A phenylalanine on a helix of the target, acylphosphatase from Bacillales, was the most distinctive residue of a site that also took in a neighboring helix and the loop after it. The binder was an antibody Fv. All structures were computer models, and all effects on binding were predicted from them, not measured.

Target sequence: MEKNEVAHVIVSGRVQGVGFRYHTQFLANQLHIRGWVRNNDDGSVEVMAEGEQKAMEKFIAGLKKGPSRFAKVTDVYIEYLPNQEHFKDFRVLY

Starting design: VH: QVQLVQSGAEVKKPGASVKVSCKASGYVFPFLVIHWVRQAPGQGLEWMGYILFVVDLAKYNEKFRGKATMTSDTSASTAYMELSSLRSDDTAVYYCARLNIPSLSFDYWGQGTTVTVSS VL: DIVMTQSPSTLSASVGDRVTITCKASQDMGKYSAWYQQKPGKAPKLLISDTTRLQSGVPSRFSGSGSGTEFTLTISSLQPDDFATYFCQQADYSTSTFGQGTKLEIK

This is the structural model for those sequences.
Amino acid sequence: MEKNEVAHVIVSGRVQGVGFRYHTQFLANQLHIRGWVRNNDDGSVEVMAEGEQKAMEKFIAGLKKGPSRFAKVTDVYIEYLPNQEHFKDFRVLY
Amino acid sequence: QVQLVQSGAEVKKPGASVKVSCKASGYVFPFLVIHWVRQAPGQGLEWMGYILFVVDLAKYNEKFRGKATMTSDTSASTAYMELSSLRSDDTAVYYCARLNIPSLSFDYWGQGTTVTVSS
Amino acid sequence: DIVMTQSPSTLSASVGDRVTITCKASQDMGKYSAWYQQKPGKAPKLLISDTTRLQSGVPSRFSGSGSGTEFTLTISSLQPDDFATYFCQQADYSTSTFGQGTKLEIK
């Protein structure tokens, strides 16, 4: 039960229209990460994530890998937030 | 056109181990999750667990914890399942299957690997 | 754990018959249910996902329905190719469970 972290993540590149949001949700559920994921109008994918530090590290590493065959994850912006969110699950927002 | 091709049949003595491979070919995008399912002779399908390639995370049906070890080689698009301390009741056909993440169903299956354990 | 109870275990029917196979889950797991067909010596084949979604290449005589904890597979007019064993499946993000199977035999 290490510290609970909250991260705001923006994934840029060719990341929409490729199932990224559903795979993010699946990965989050495996690592017990709560929060949400959505497509932004600028073509990026936005994630709010809350969970244990070690799970968060794995989660972010998984996001950076993305789909290796056609993925063009060109940048990942991460901001750790000081406030707890207390998300109950991990949702895909539309 | 996803195909899963498994390694060939194995005959083992009790106490040995076996490692079954499952090579994915074609378009396996974007995250590969391979589940393992066994079928003992004349029996139904029994879910064993899975390997999530992107973070090398295995999850097991508790019944198979300690019996099965699931790993992957992402560069080869290959999943492995090792069964240890084989007993006669481990005799079964072992399938690999790809998880379709939106539906949580198995949309592509390997041809199966028969493992026979006999003295 | 989710328990899937499938009925009947064996079903005898003739070409042209309408048959229904039922699966009951011990808990409501939402929409994550599927149906598979398996012929002797072959791997299972996905027929229906998301309770009602017919997979590409599966004949329209197959249909799925259900809600809550009860799900059905219906074959509206049996063909010779349909004599096989059928399995229901339900899953969540952590686990997957199969029913024990229904063997559909020629009468």

Numbering is sequential along each chain, and numbered residues without a heavy-chain or light-chain label belong to the target. Each mutant was built from and compared with the reference, the best design up to that point.

Methionine in place of heavy-chain Phe29, in CDR-H1, scored level with the starting design and was not kept. The phenylalanine had rested on the target's Phe70, whereas methionine lay against Pro67 and Ser68, apparently an even trade.

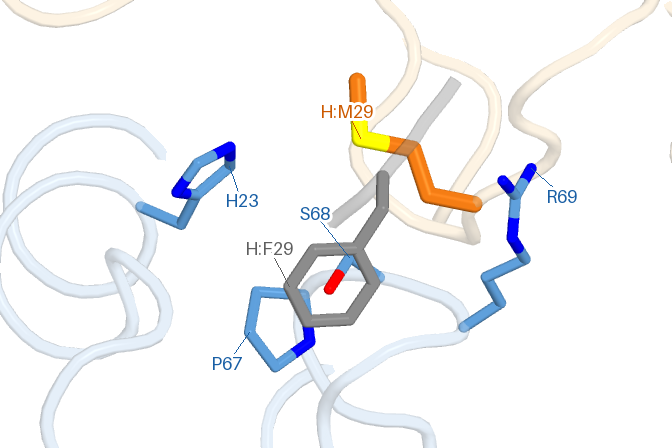
Methionine (orange) in place of heavy-chain Phe29 (gray, overlaid on the new pose), with the target's Pro67, Ser68 and Arg69 in blue. Only one of the repeated predictions is pictured each time, with dashes for its possible hydrogen bonds; the discussion ignores those that don't recur across predictions.

Arginine in place of light-chain Tyr93, in CDR-L3, was predicted to weaken binding greatly. The tyrosine had touched Gln25, Phe26 and Asn29, hydrogen bonding to Gln25 and, through its backbone, to Gln30. The mutant could not be placed reliably, so a mismatch between a flexible cation and this uncharged patch was only an inference.

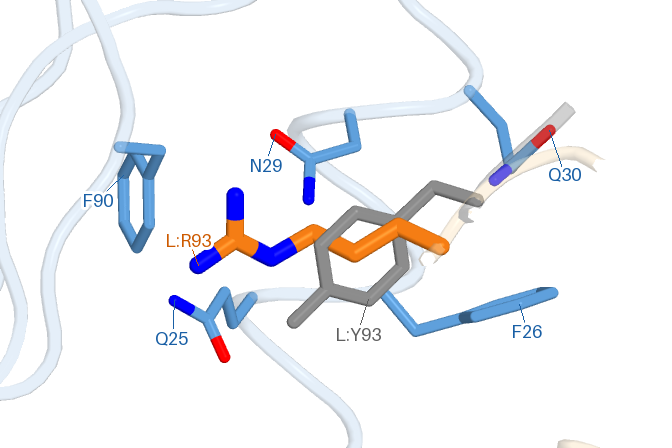
Arginine in place of light-chain Tyr93, with Gln25, Phe26, Asn29 and Gln30.

Tryptophan in place of heavy-chain Ile101, in CDR-H3, scored far below the reference. Isoleucine had fitted among Tyr22, His23 and Phe26. No dependable model of the new complex emerged, but the indole may have been the wrong shape for the space between those rings.

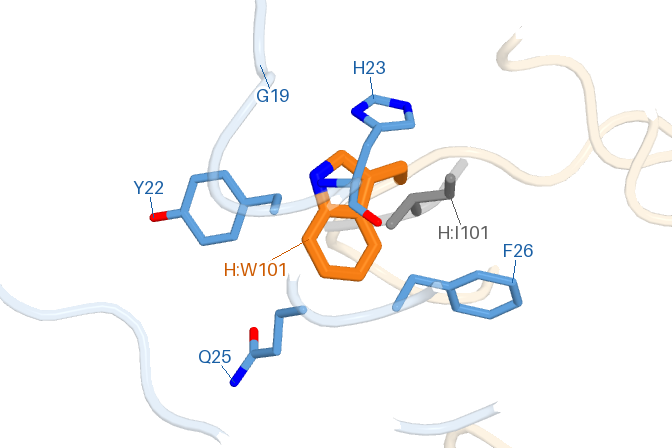
Tryptophan in place of heavy-chain Ile101, overlaid on the earlier pose beside Tyr22, His23 and Phe26.

With valine in place of heavy-chain Tyr27, in CDR-H1, the predicted effect was neutral, and tyrosine stayed. Its ring had reached Phe70, while valine made no lasting contact with the target, suggesting that this interaction contributed little.

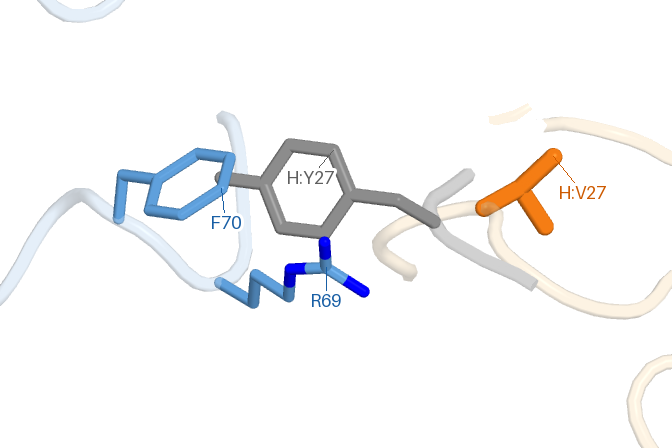
Valine in place of heavy-chain Tyr27, with Arg69 and Phe70.

Phenylalanine in place of heavy-chain Val33, in CDR-H1, had a strongly negative predicted effect. Valine already touched Phe26, so a bulky ring probably had no room. The mutant's position on the target was too uncertain to confirm this.

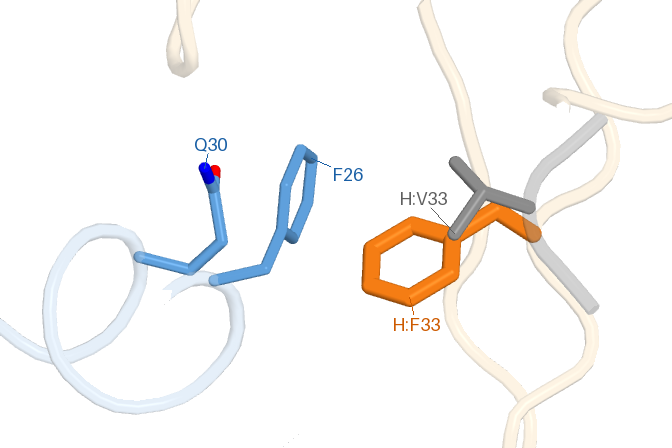
Phenylalanine in place of heavy-chain Val33, near Phe26 and Gln30.

Aspartate in place of heavy-chain Phe29 scored above the reference and replaced it. The contact moved from Phe70 to Ser68, and elsewhere heavy-chain Val55 reached Lys58. Methionine had also touched Ser68 without benefit, so a short, acidic side chain may have better suited this polar stretch of loop, next to Arg69.

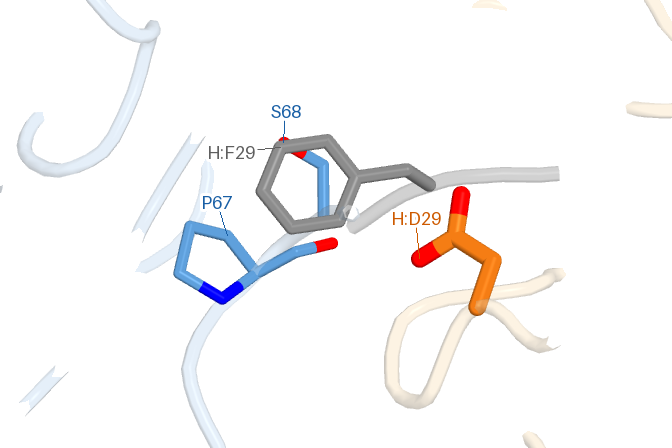
Aspartate in place of heavy-chain Phe29, near Pro67 and Ser68, with the old binder overlaid on the new pose.

On this new reference, arginine in place of light-chain Tyr93 was predicted to weaken binding. Arginine kept the hydrogen bonds to Gln25 and Gln30 and still touched Asn29, but no longer packed against Gln25 or Phe26. Heavy-chain Tyr50 also lost its packing against Gln30. Hydrogen bonds alone seemed unable to stand in for the ring's nonpolar surface.

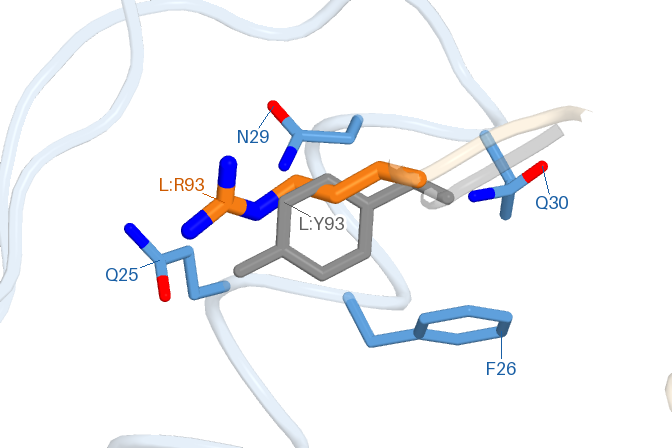
Arginine in place of light-chain Tyr93, beside Gln25, Phe26, Asn29 and Gln30.

Glycine in place of heavy-chain Val54, in CDR-H2, scored below the reference. The backbone hydrogen bond to Lys65 survived, but valine's packing against Gly62 and Lys65 disappeared, and heavy-chain Val55 came away from Leu27 and Lys58. Removing the side chain probably both uncovered this helix and loosened the antibody loop.

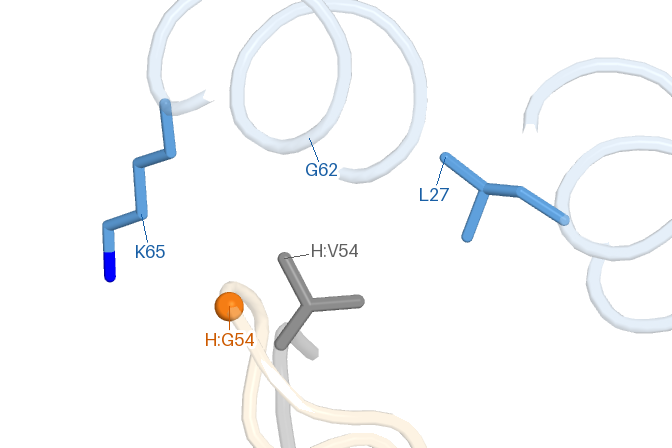
Glycine in place of heavy-chain Val54, with Leu27, Gly62 and Lys65.

Tyrosine in place of heavy-chain Phe31, in CDR-H1, was predicted to strengthen binding and was carried forward. The ring kept its seat among His23, Leu27, Gly62, Gly66 and Pro67, while the added hydroxyl hydrogen bonded to the backbone of Gly62. Gaining a polar anchor without giving up that packing was the likely advantage.

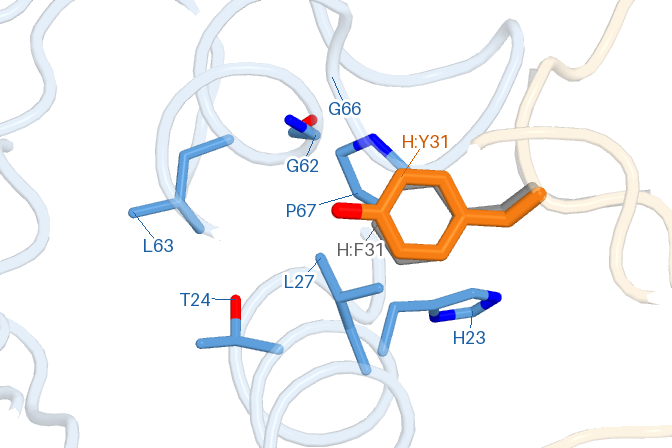
Tyrosine in place of heavy-chain Phe31, among His23, Leu27, Gly62, Gly66 and Pro67.

For aspartate in place of heavy-chain Pro30, in CDR-H1, the predicted effect was negative. Proline had sat against Pro67 and Ser68, whereas aspartate only grazed Lys65 and Gly66. The proline ring may have supplied both contact surface and a useful constraint on the backbone.

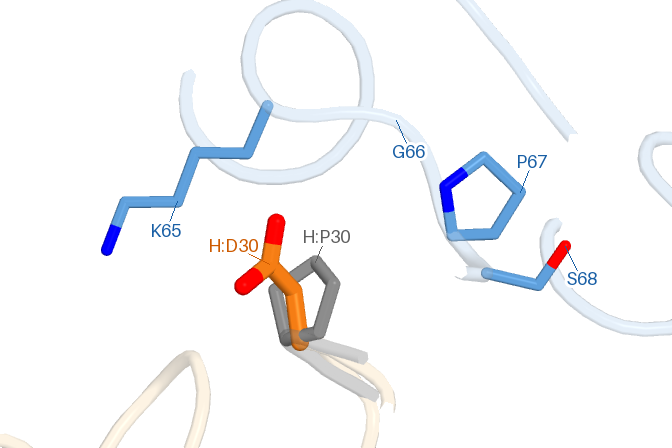
Aspartate in place of heavy-chain Pro30, alongside Lys65, Gly66, Pro67 and Ser68.

Proline in place of heavy-chain Ile101 scored far below the reference. Isoleucine had contacted His23 and Phe26, while proline met Tyr22 and His23, and heavy-chain Asp29 left Ser68. Losing Phe26 plausibly hurt, as might proline's restriction of the CDR-H3 backbone.

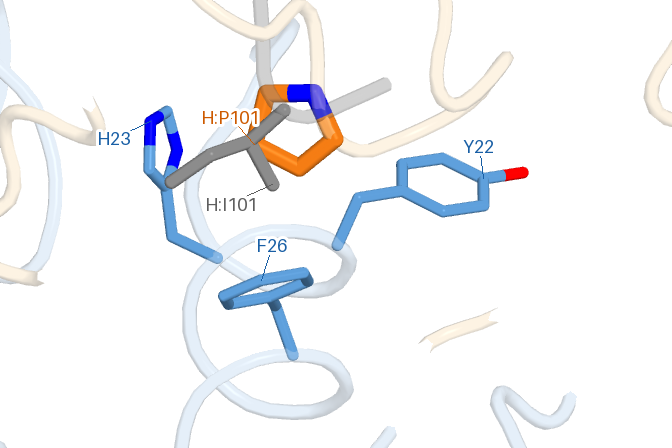
Proline in place of heavy-chain Ile101, with Tyr22, His23 and Phe26.

Phenylalanine in place of heavy-chain Leu52, in CDR-H2, had a positive predicted effect, and this mutant became the reference. The ring retained leucine's contacts with Phe26 and Gln30 and extended to Leu27. Broader coverage of the helix apparently outweighed the loss of heavy-chain Val55 from Leu27 and of heavy-chain Leu57 from Gln30.

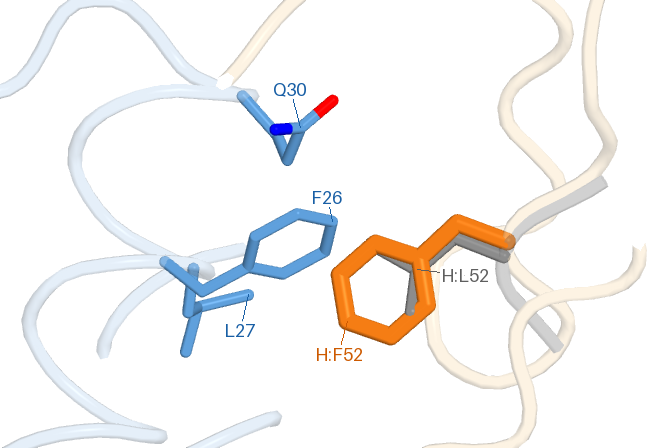
Phenylalanine in place of heavy-chain Leu52, beside Phe26, Leu27 and Gln30.

Leucine in place of heavy-chain Ile101 was predicted to weaken binding sharply. Both isomers touched His23 and Phe26, so their own contacts did not explain the drop. However, heavy-chain Pro102 lost His23 and heavy-chain Leu104 lost Phe26, hinting that isoleucine's branch close to the backbone helped position the rest of CDR-H3.

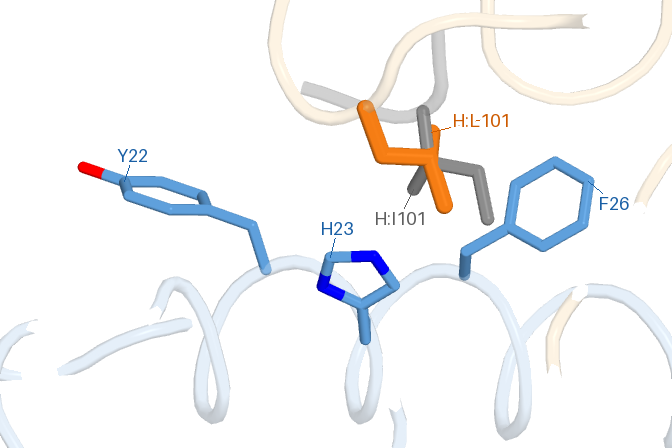
Leucine in place of heavy-chain Ile101, near Tyr22, His23 and Phe26.

Isoleucine in place of light-chain Tyr93 left predicted binding about the same and was not adopted. It covered Gln25, Phe26 and Asn29 as tyrosine had, without the hydrogen bonds to Gln25 and Gln30. Packing thus appeared to matter more here than polar bonding, although several heavy-chain contacts shifted too.

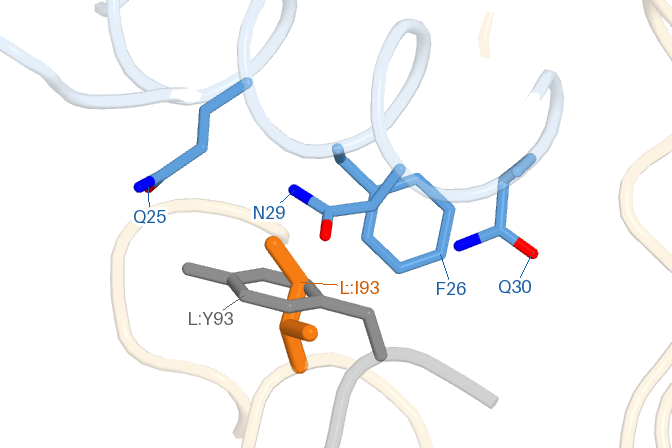
Isoleucine in place of light-chain Tyr93, with Gln25, Phe26, Asn29 and Gln30.

With tyrosine in place of heavy-chain Ile101, the predicted effect was strongly negative. Tyrosine kept Phe26 but exchanged His23 for Tyr22. Contacts changed across CDR-H1 and CDR-H2 as well, with heavy-chain Tyr31 no longer packing against Gly62. The larger side chain may have pushed the whole Fv out of register, at a cost that new backbone hydrogen bonds to Lys58 and Lys65 did not repay.

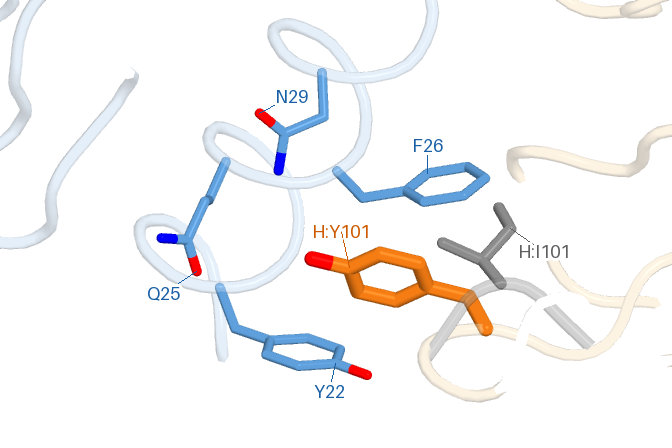
Tyrosine in place of heavy-chain Ile101, near Tyr22 and Phe26, with the old binder overlaid on the new pose.

Leucine in place of heavy-chain Tyr31 scored far below the reference. It held on to His23 and Pro67 but lost Leu27, Gly62 and Gly66, along with the hydrogen bond to Gly62. Leucine seemed too short to span the two helices as the aromatic rings had.

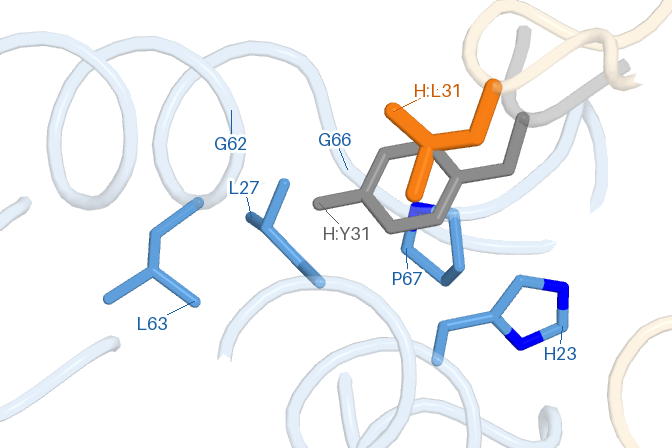
Leucine in place of heavy-chain Tyr31, with His23, Leu27, Gly62, Gly66 and Pro67.

Phenylalanine in place of light-chain Tyr93 was predicted to strengthen binding, and the mutation was kept. The hydrogen bond to Gln25 went, but packing against Gln25, Phe26 and Asn29 remained, as did the backbone hydrogen bond to Gln30. Heavy-chain Pro102 also reached Tyr22. Perhaps the hydroxyl had cost more to strip of water than its hydrogen bond returned.

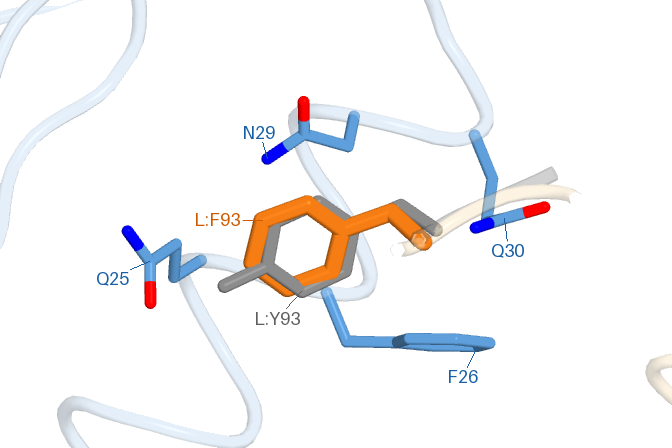
Phenylalanine in place of light-chain Tyr93, beside Gln25, Phe26, Asn29 and Gln30.

Aspartate in place of heavy-chain Val54 scored below the reference. Valine's packing against Lys65 gave way to a salt bridge with the same lysine, and heavy-chain Val55 lost Leu31. Surface salt bridges often gain little in competition with water, and together with the glycine mutant this suggested a preference for nonpolar contact.

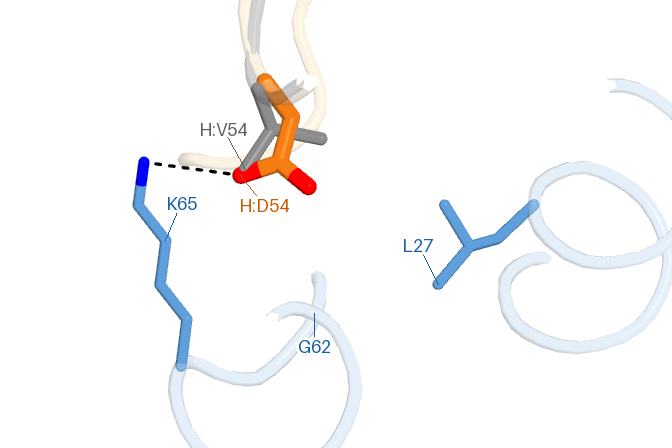
Aspartate in place of heavy-chain Val54, near Leu27, Gly62 and Lys65.

The best design carried aspartate in place of heavy-chain Phe29, tyrosine in place of heavy-chain Phe31, phenylalanine in place of heavy-chain Leu52 and phenylalanine in place of light-chain Tyr93. It scored far above the starting design, and its interface was modelled with confidence.

Final design: VH: QVQLVQSGAEVKKPGASVKVSCKASGYVDPYLVIHWVRQAPGQGLEWMGYIFFVVDLAKYNEKFRGKATMTSDTSASTAYMELSSLRSDDTAVYYCARLNIPSLSFDYWGQGTTVTVSS VL: DIVMTQSPSTLSASVGDRVTITCKASQDMGKYSAWYQQKPGKAPKLLISDTTRLQSGVPSRFSGSGSGTEFTLTISSLQPDDFATYFCQQADFSTSTFGQGTKLEIK

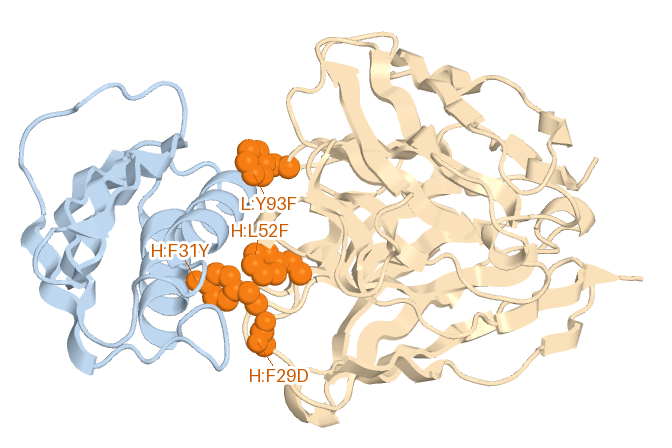
The final complex, with the target pale blue, the binder pale orange and the side chains that differ from the start as orange spheres.

Overall, the predictions favored a closely fitted nonpolar surround for the target's Phe26, formed by heavy-chain Val33, heavy-chain Phe52, CDR-H3 and light-chain Phe93. Shape appeared to count as much as hydrophobicity: every replacement tried for heavy-chain Ile101, even leucine, scored far lower, as did a ring at heavy-chain position 33. Phenylalanine was the best residue tried at heavy-chain position 52 and at light-chain position 93, where isoleucine matched tyrosine and arginine was disfavored.

Toward the second helix and its loop, the predictions favored tyrosine at heavy-chain position 31, with its ring spanning the helices and its hydroxyl meeting the backbone of Gly62. They also preferred aspartate at heavy-chain position 29, proline at 30 and valine at 54, while heavy-chain position 27 tolerated a smaller side chain. They argued against shortening heavy-chain Tyr31, removing the side chain of heavy-chain Val54, or trading the packing at heavy-chain positions 30 and 54 for a negative charge, even where a salt bridge could form.